# Side-chain variants of a nanobody against the Coat F domain

The target was the Coat F domain from Clostridium: MGHKPSAKEELKAALNDVIYAQSLLYEAIDIVEDNDNKQLLQNTLSNVNEALSATKTSTYGFKY

The starting nanobody, numbered sequentially rather than by an antibody scheme, was: EVQLVESGGGVVQPGGSLRLSCAASGFTFSRSFLYWYRQAAGIERELIASITRRGRARYVDSVKGRFTISRDNSENTMYLQMNSLRAEDTGLYYCTAPERLSPYSPGSRNVYWGQGTLVTVSS

Modelled complex:
């Protein structure tokens, strides 16, 4: 039988995806020219940073 | 085939410095985000530094001001300069590059890891 990912393995994958999303948002902020669009990206990044913190906490708290 | 090979680890005294290298091949290095992780014994790997395709560096608080991540796209190599090393920096250091399959694909994986290079900080 093939390996089935555990909930912790899927949570670790989600953590990696949130890290990658953060990286993309930082790059978009570096290149955006319009101030209103920059503010939209900064607001989005703030929400992604909160998700990253929550996902890290959950990953470290998972036992299996 | 994608390969990431860390090097430059060793034994140093507290307050010392090391420079780690991550030699990469098998993918378009200049288009990739790159990351350093470390793993202390009995603890899961933790992200410590990241660098974007355009070279923006980010750090976790515990290493900020002491570590510097950089990249040399012409050499396909990422670096981690570690200064003012402390005992708690002891661990196995990994570089990694994510493989983004698609923004519409769920469950993308960080698929490229090196073997790690060991850093021991002891007096």
């Amino acid at each position: 039988m093939g390996h089935k990912p555990s909930a912790k393995e899927e949570l670790k994958a989600a953590l990696n995806d949130v890290i990658y999303a953060q990286s993309l948002l930082y790059e978009a902020i570096d290149i955006v020219e319009d101030n209103d669009n920059k503010q939209l990206l900064q607001n989005t990044l703030s929400n992604v940073n909160e998700a990253l913190s929550a996902t890290k906490t959950s990953t470290y708290g998972f036992k299996y | 085939e994608v390969q990431l090979v860390e090097s430059g680890g060793g034994v140093v005294q507290p307050g010392g410095s090391l420079r780690l290298s991550c030699a990469a091949s098998g993918f378009t290095f200049s288009r990739s985000f790159l990351y350093w992780y470390r793993q202390a014994a009995g603890i899961e790997r933790e992200l410590i530094a990241s660098i974007t395709r355009r070279g923006r560096a980010r750090y976790v608080d515990s290493v900020k001001g002491r570590f510097t991540i950089s990249r040399d796209n012409s050499e396909n190599t990422m670096y981690l300069q570690m200064n003012s090393l402390r005992a708690e920096d002891t661990g196995l250091y990994y570089c990694t590059a994510p493989e983004r399959l698609s923004p519409y694909s769920p469950g993308s994986r960080n698929v490229y890891w090196g073997q790690g290079t060991l850093v021991t900080v002891s007096s």

All structures and outcomes were computed, so each verdict reflects a predicted interface and not a measured affinity.

## CDR3 and the aromatic residues of CDR1

The first candidate changed Ser108 to Thr and Asn110 to Pro in the binder's CDR3, and was expected to bind more weakly than its parent, the best design so far. Neither original residue had a steady target contact, yet the candidate could not be placed confidently on the target. Proline may have constrained the loop, but the contacts offered no explanation and the changes were not separated.

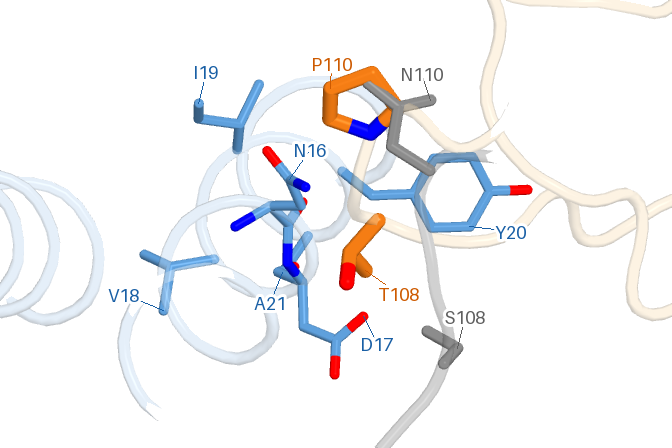
Ser108 to Thr and Asn110 to Pro are laid onto the parent's pose, with old side chains gray, new ones orange and target residues Asn16 through Ala21 blue. The close-ups each come from a single predicted structure, whose polar contacts are dashed; the discussion ignores those that don't recur across predictions.

As far as binding went, changing Phe33 to Thr and Tyr35 to Ile in CDR1 was predicted to be detrimental. In the parent, Phe33 lay against target Tyr20, Ser23, Leu24 and Glu27, while Tyr35 touched target Ile19 and hydrogen-bonded to Ser23. No reliable complex emerged without the two rings, perhaps because short, branched side chains could not cover the same helical surface.

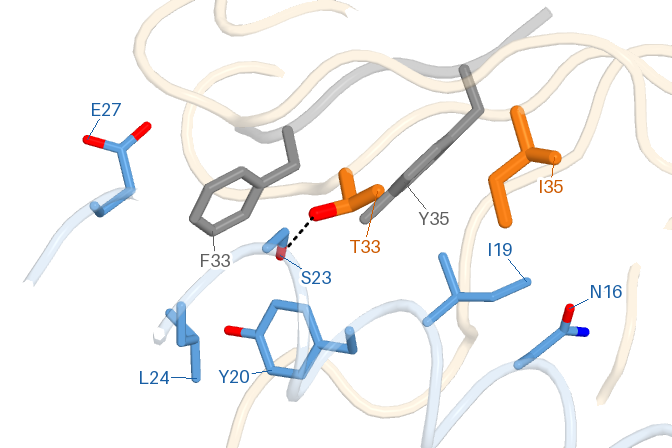
Phe33 to Thr and Tyr35 to Ile are shown with target Ile19, Tyr20, Ser23, Leu24 and Glu27.

Introduced alone, the change of Phe33 to Met impaired modelled binding and left the binder's position uncertain. Methionine is hydrophobic and fairly large, but flexible, which suggested that the patch around target Tyr20 and Leu24 favored the flat, rigid shape of a ring.

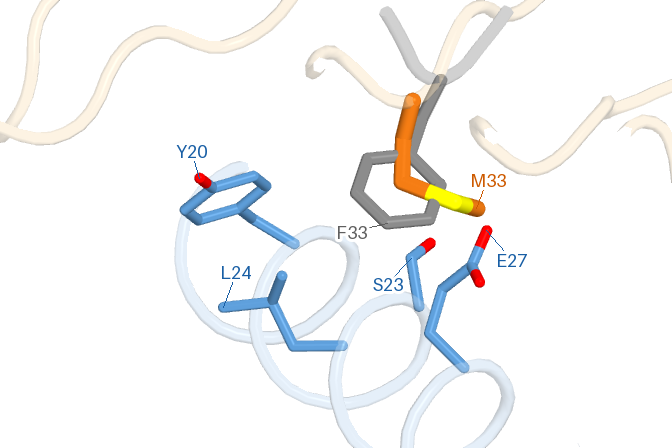
Phe33 to Met is shown with target Tyr20, Ser23, Leu24 and Glu27.

## The arginines of CDR2 and CDR3

Changing Arg53 to Ile in CDR2 and Asn110 to Pro in CDR3 made the binder inferior to the parent in predicted binding. Arg53 had formed a salt bridge and a backbone hydrogen bond with target Glu27, whereas Asn110 had no steady partner. Loss of the charge pair could explain why no convincing pose was found, although the proline may also have contributed.

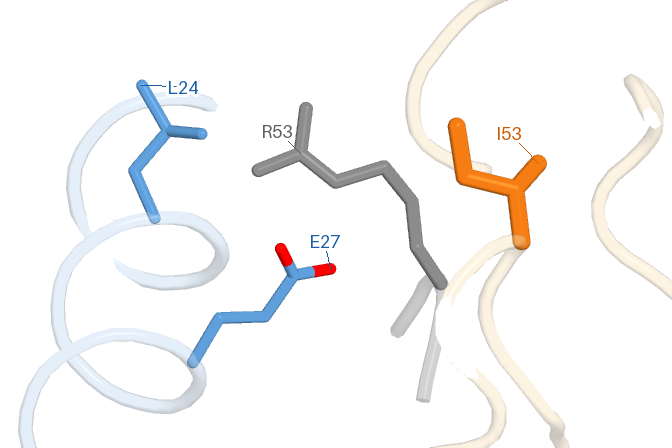
Arg53 to Ile is shown with target Leu24 and Glu27.

Put simply, changing Arg58 to Ile in CDR2 and Ser108 to Asp in CDR3 made the binder stick far more tightly in the prediction. Arg58 had both rested against target Tyr26 and hydrogen-bonded to it, and Ile58 kept only the packing. A compact hydrophobic side chain may have suited that ring better than a long, charged one. Position 108 made no steady contact before or after, but this pairing could not apportion the credit. Both changes were carried forward in the new parent.

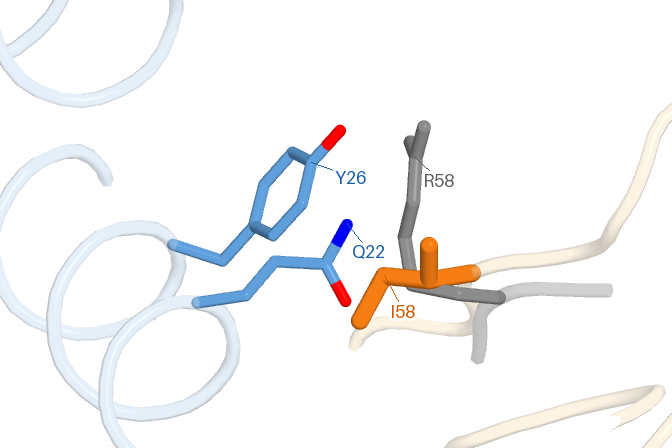
Arg58 to Ile is shown with target Gln22 and Tyr26.

A candidate changing Arg56 to Ser in CDR2 and Arg100 to Leu in CDR3 was expected to bind more weakly than this parent. Arg56 had leaned on target Tyr26 and formed a salt bridge with Asp30, whereas serine offered only a hydrogen bond to Asp30. Leu100 did not maintain the arginine's contact with target Tyr20. Elsewhere, binder Arg54 lost its backbone hydrogen bond to Glu27, and binder Arg109 lost the packing and salt bridge it made with target Asp17 in the parent. The cost thus appeared to be spread over both loops.

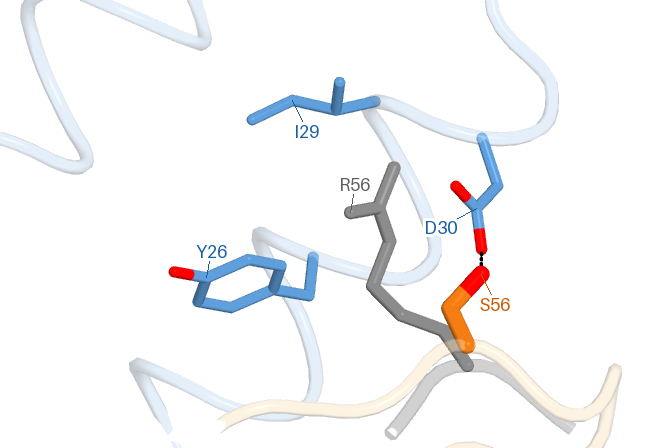
Arg56 to Ser is shown with target Tyr26, Ile29 and Asp30.

For computed binding, the CDR2 changes of Arg53 to Glu and Ile58 to Val were strongly detrimental, and no dependable bound arrangement remained. Glutamate put a negative charge where arginine had paired with target Glu27, while valine shortened the side chain that had met Tyr26. Repulsion was a plausible cause, though it could not be distinguished from reduced packing.

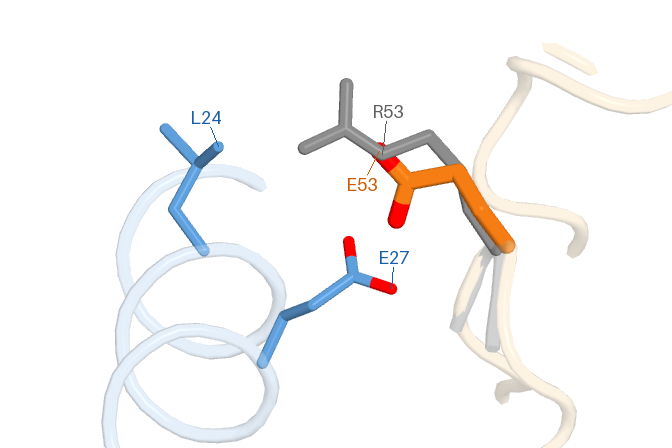
Arg53 to Glu is laid onto the parent's pose beside target Leu24 and Glu27.

Swapped into the parent's CDR3, the change of Arg109 to Glu impaired predicted binding. The salt bridge and packing with target Asp17 disappeared, as would be expected when an acid replaces the partner of another acid. Binder Glu44, in the framework, gained a contact with target Tyr60, which evidently did not compensate.

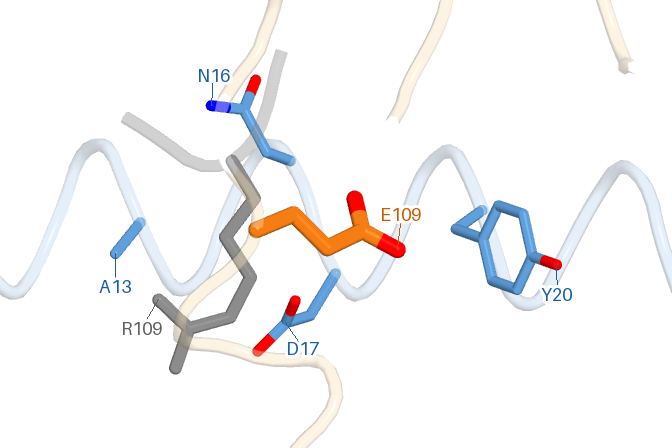
Arg109 to Glu is shown with target Ala13, Asn16, Asp17 and Tyr20.

In terms of modelled binding, Arg53 to Ile on its own made the binder far inferior to the parent. Arginine had engaged target Glu27 through packing, a salt bridge and a backbone hydrogen bond, and without it the binder could not be positioned reliably. This single change established the sensitivity of the position, and implied that hydrophobic bulk was no substitute for a long, positive side chain.

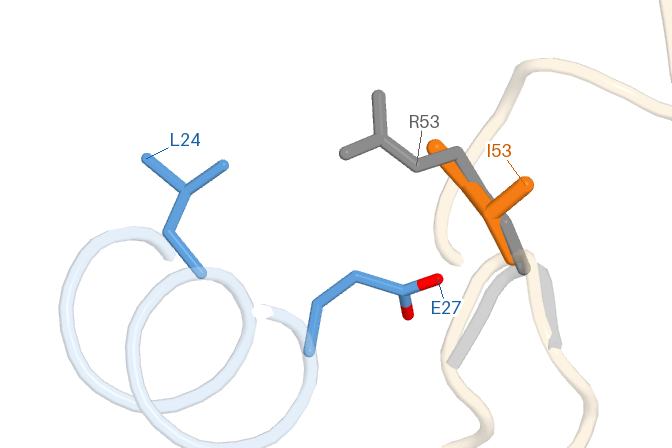
Arg53 to Ile is shown beside target Leu24 and Glu27.

## Positions across the three loops

Changing Gly107 to Leu and Asn110 to Gln in CDR3 left the binder predicted to stick about as tightly as before. Neither position had a steady target contact with either side chain, which probably accounted for the tolerance. The parent was retained.

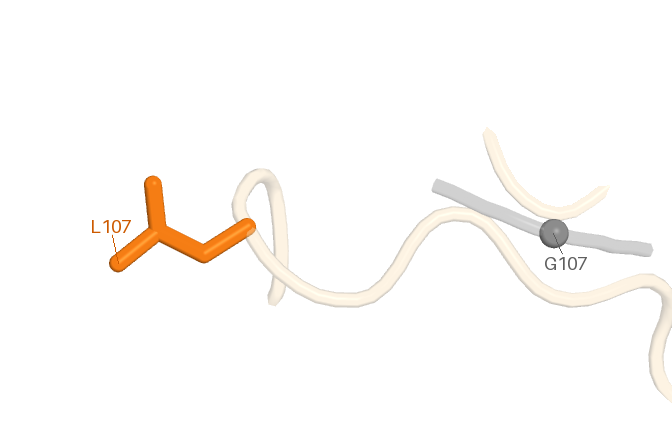
Gly107 to Leu is shown with the parent laid onto the candidate's pose and no target residue close enough to draw.

With Ile58 changed to Tyr in CDR2, the binder was expected to hold the target far more weakly than the parent did. Isoleucine had rested against target Tyr26, and although two aromatic rings can stack, this candidate yielded no trustworthy complex. The larger, more rigid side chain may not have fitted the available space.

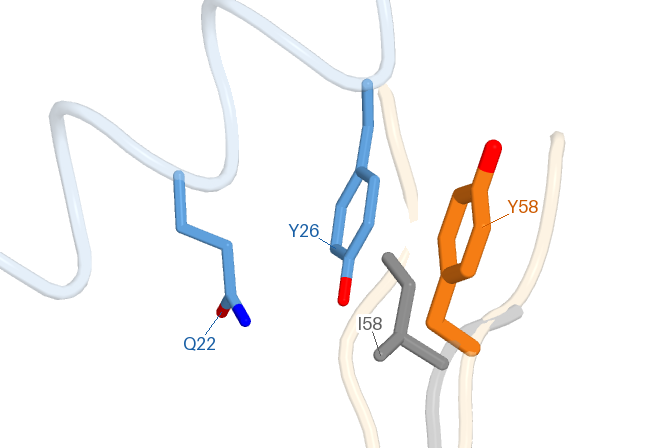
Ile58 to Tyr is shown with target Gln22 and Tyr26.

As far as predicted binding went, combining Arg53 to Trp with Arg109 to Gln was highly detrimental. These changes removed the positive partners of target Glu27 and Asp17, respectively, and the binding mode became uncertain. Neither replacement could form a salt bridge, so the result agreed with the earlier single changes at these positions without revealing the share of each.

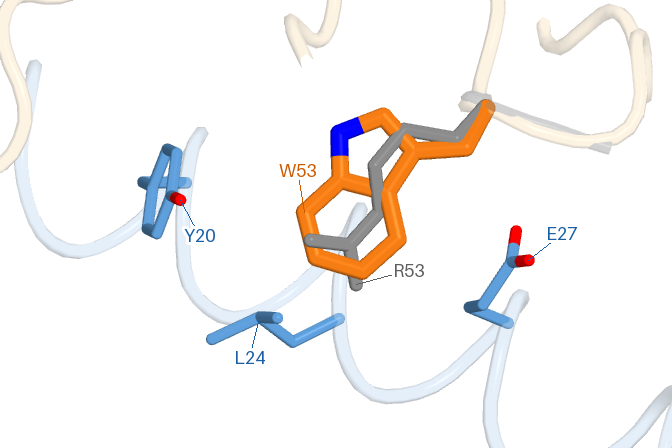
Arg53 to Trp is shown with target Tyr20, Leu24 and Glu27.

Introduced together, Tyr35 to Thr in CDR1 and Asp108 to Asn in CDR3 severely impaired computed binding and left no well-defined pose. Threonine retains a hydroxyl, but was probably too short to reproduce the tyrosine's hydrogen bond to target Ser23 and its packing against Ile19. Asp108 had no steady contact, although an indirect effect of removing its charge could not be excluded.

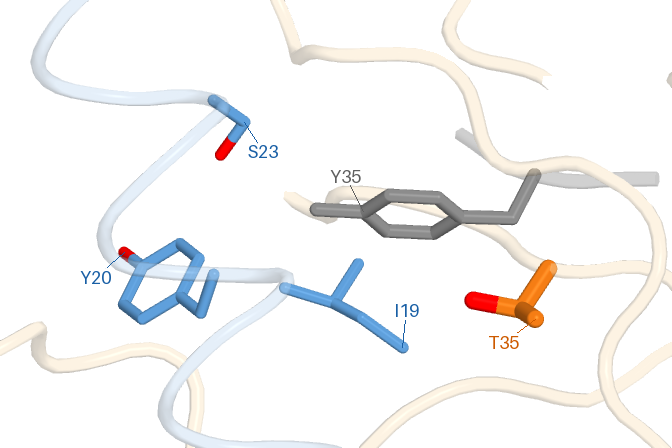
Tyr35 to Thr is shown with target Ile19, Tyr20 and Ser23.

## Around target Tyr26 and Tyr20

Changing Ile58 back to Arg, along with Arg100 to Lys in CDR3, made the binder far inferior to the parent in expected affinity. Ile58 had lain against target Tyr26 and Arg100 against Tyr20. The candidate could not be placed with confidence, so its contacts did not show which change mattered.

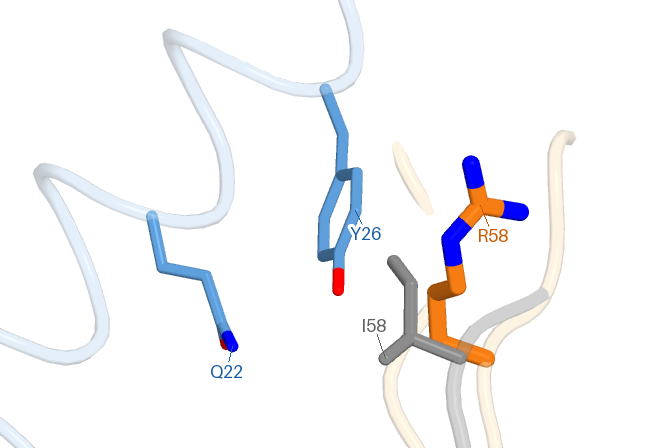
Ile58 to Arg is shown with target Gln22 and Tyr26.

With only Arg100 changed to Lys, the modelled binder stuck about as well as before, and the parent was kept. Lysine gave up the contact with target Tyr20, and binder Arg109 lost its packing against Asp17. Meanwhile, binder Glu44 and Arg45 reached target Tyr60, through packing and a backbone hydrogen bond respectively, and Arg56 settled against target Asp30. This tolerance pointed to Arg58 as the main liability in the preceding candidate and, by inference, to Ile58 as an important source of the earlier gain.

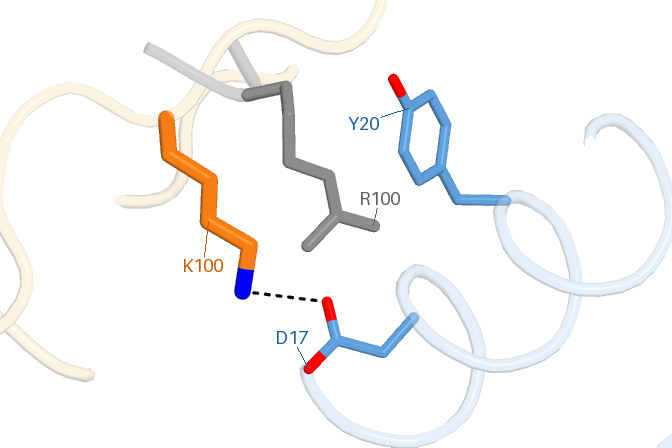
Arg100 to Lys is shown with target Asp17 and Tyr20.

The candidate changing Pro98 to Val in CDR3 was expected to bind more tightly than the parent. Valine touched target Tyr20, as proline had, and the differences lay elsewhere. Binder Pro106 gained packing and a backbone hydrogen bond with Tyr20, and binder Thr52 came against Glu27, while Arg54 and Arg109 lost their packing against target Glu27 and Asp17, respectively. Releasing the backbone constraint of proline may have let CDR3 close around Tyr20. Val98 was carried forward, joining Ile58 and Asp108 in the parent.

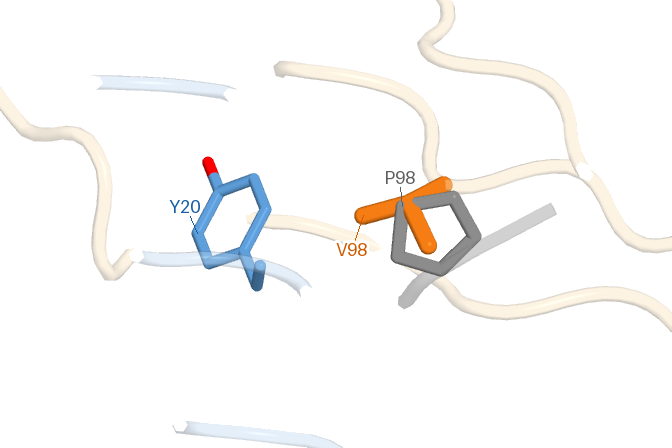
Pro98 to Val is shown with target Tyr20.

## CDR1 and CDR2 against the helical surface

For predicted binding, Tyr35 to Met in CDR1 was strongly detrimental. Where tyrosine had packed against target Ile19 and hydrogen-bonded to Ser23, methionine only grazed the two residues. Taken with the paired changes to isoleucine and threonine, this suggested that the position needed both the reach of the ring and the hydroxyl at its tip.

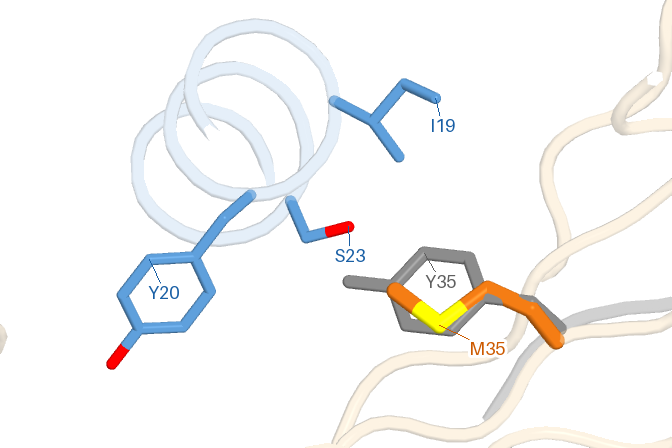
Tyr35 to Met is shown with target Ile19, Tyr20 and Ser23.

Swapped into the same loop, the change of Phe33 to Glu greatly impaired modelled binding. Glutamate still touched target Ser23, but lost the packing against Tyr20, Leu24 and Glu27 and brought its negative charge close to that of Glu27. Binder Pro106 also lost its hold on Tyr20 and Leu24. New contacts from binder Tyr35 to Tyr20 and Arg100 to Leu24, and a salt bridge from Arg54 to Glu27, apparently could not offset the lost packing and likely repulsion.

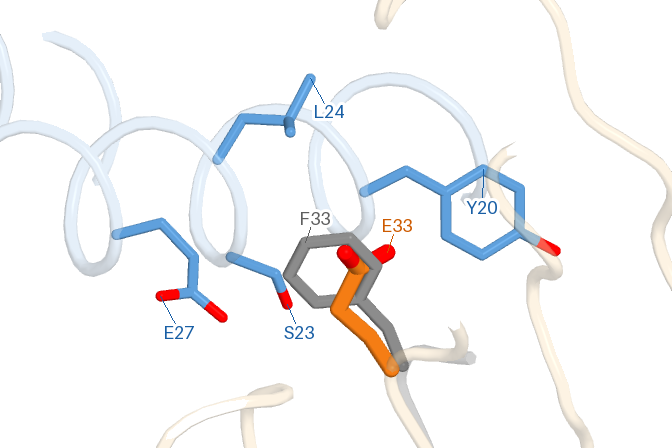
Phe33 to Glu is shown with target Tyr20, Ser23, Leu24 and Glu27.

In terms of computed binding, Arg53 to Leu and Ile58 to Arg in CDR2 made the binder far inferior to the parent. Leu53 preserved the packing and backbone hydrogen bond with target Glu27, but not the salt bridge. Arg58 touched target Tyr26 and again hydrogen-bonded to it. Binder Arg54 gained packing and a salt bridge with Glu27, while Pro106 no longer packed against target Tyr20. Either change could have been responsible, and the added polar contacts did not rescue the pair.

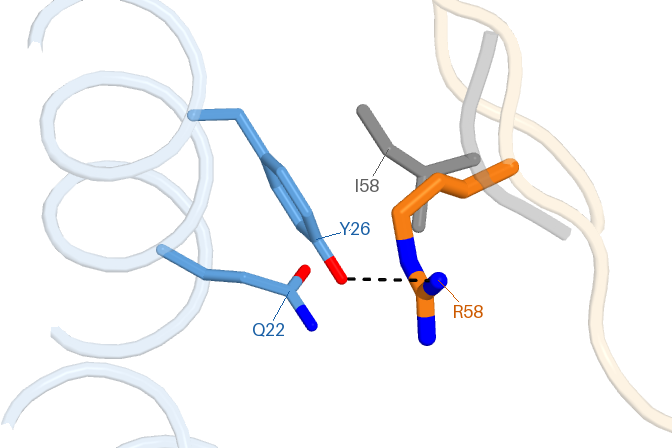
Ile58 to Arg is shown beside target Gln22 and Tyr26.

## The interface as a whole

The best design overall carried Arg58 to Ile, Pro98 to Val and Ser108 to Asp. It ranked far above the starting nanobody in predicted binding, although its modelled interface was only moderately confident.

Its sequence was: EVQLVESGGGVVQPGGSLRLSCAASGFTFSRSFLYWYRQAAGIERELIASITRRGRAIYVDSVKGRFTISRDNSENTMYLQMNSLRAEDTGLYYCTAVERLSPYSPGDRNVYWGQGTLVTVSS

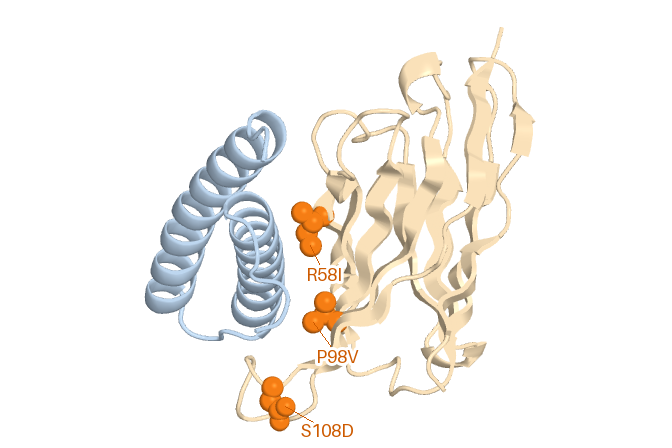
The whole final complex is shown with the target pale blue, the binder pale orange and the changed side chains Ile58, Val98 and Asp108 as orange spheres.

The predictions favored a binder that covered the target's exposed helical side chains with closely fitting groups. In CDR1, this meant phenylalanine at position 33, over target Tyr20, Ser23, Leu24 and Glu27, and tyrosine at position 35, reaching Ile19 and Ser23. Target Tyr26 was best served by a compact hydrophobic isoleucine at binder position 58. Beside Tyr20, valine was preferred to proline at position 98, possibly because it let binder Pro106 engage the same residue.

Around this core, the predictions favored positive partners for the target's acids: Arg53 for Glu27, Arg109 for Asp17 and, on the weaker evidence of a paired change, Arg56 for Asp30. Framework Glu44 paired with target Lys8 and Lys12, and Leu47 touched Ile19, but neither binder residue was varied. Lysine at position 100 was tolerated, as was Leu107 with Gln110. The changes to avoid, according to the predictions, were removing either CDR1 ring, taking the positive charge from position 53, placing an acid opposite target Glu27 or Asp17, and putting arginine or tyrosine at position 58.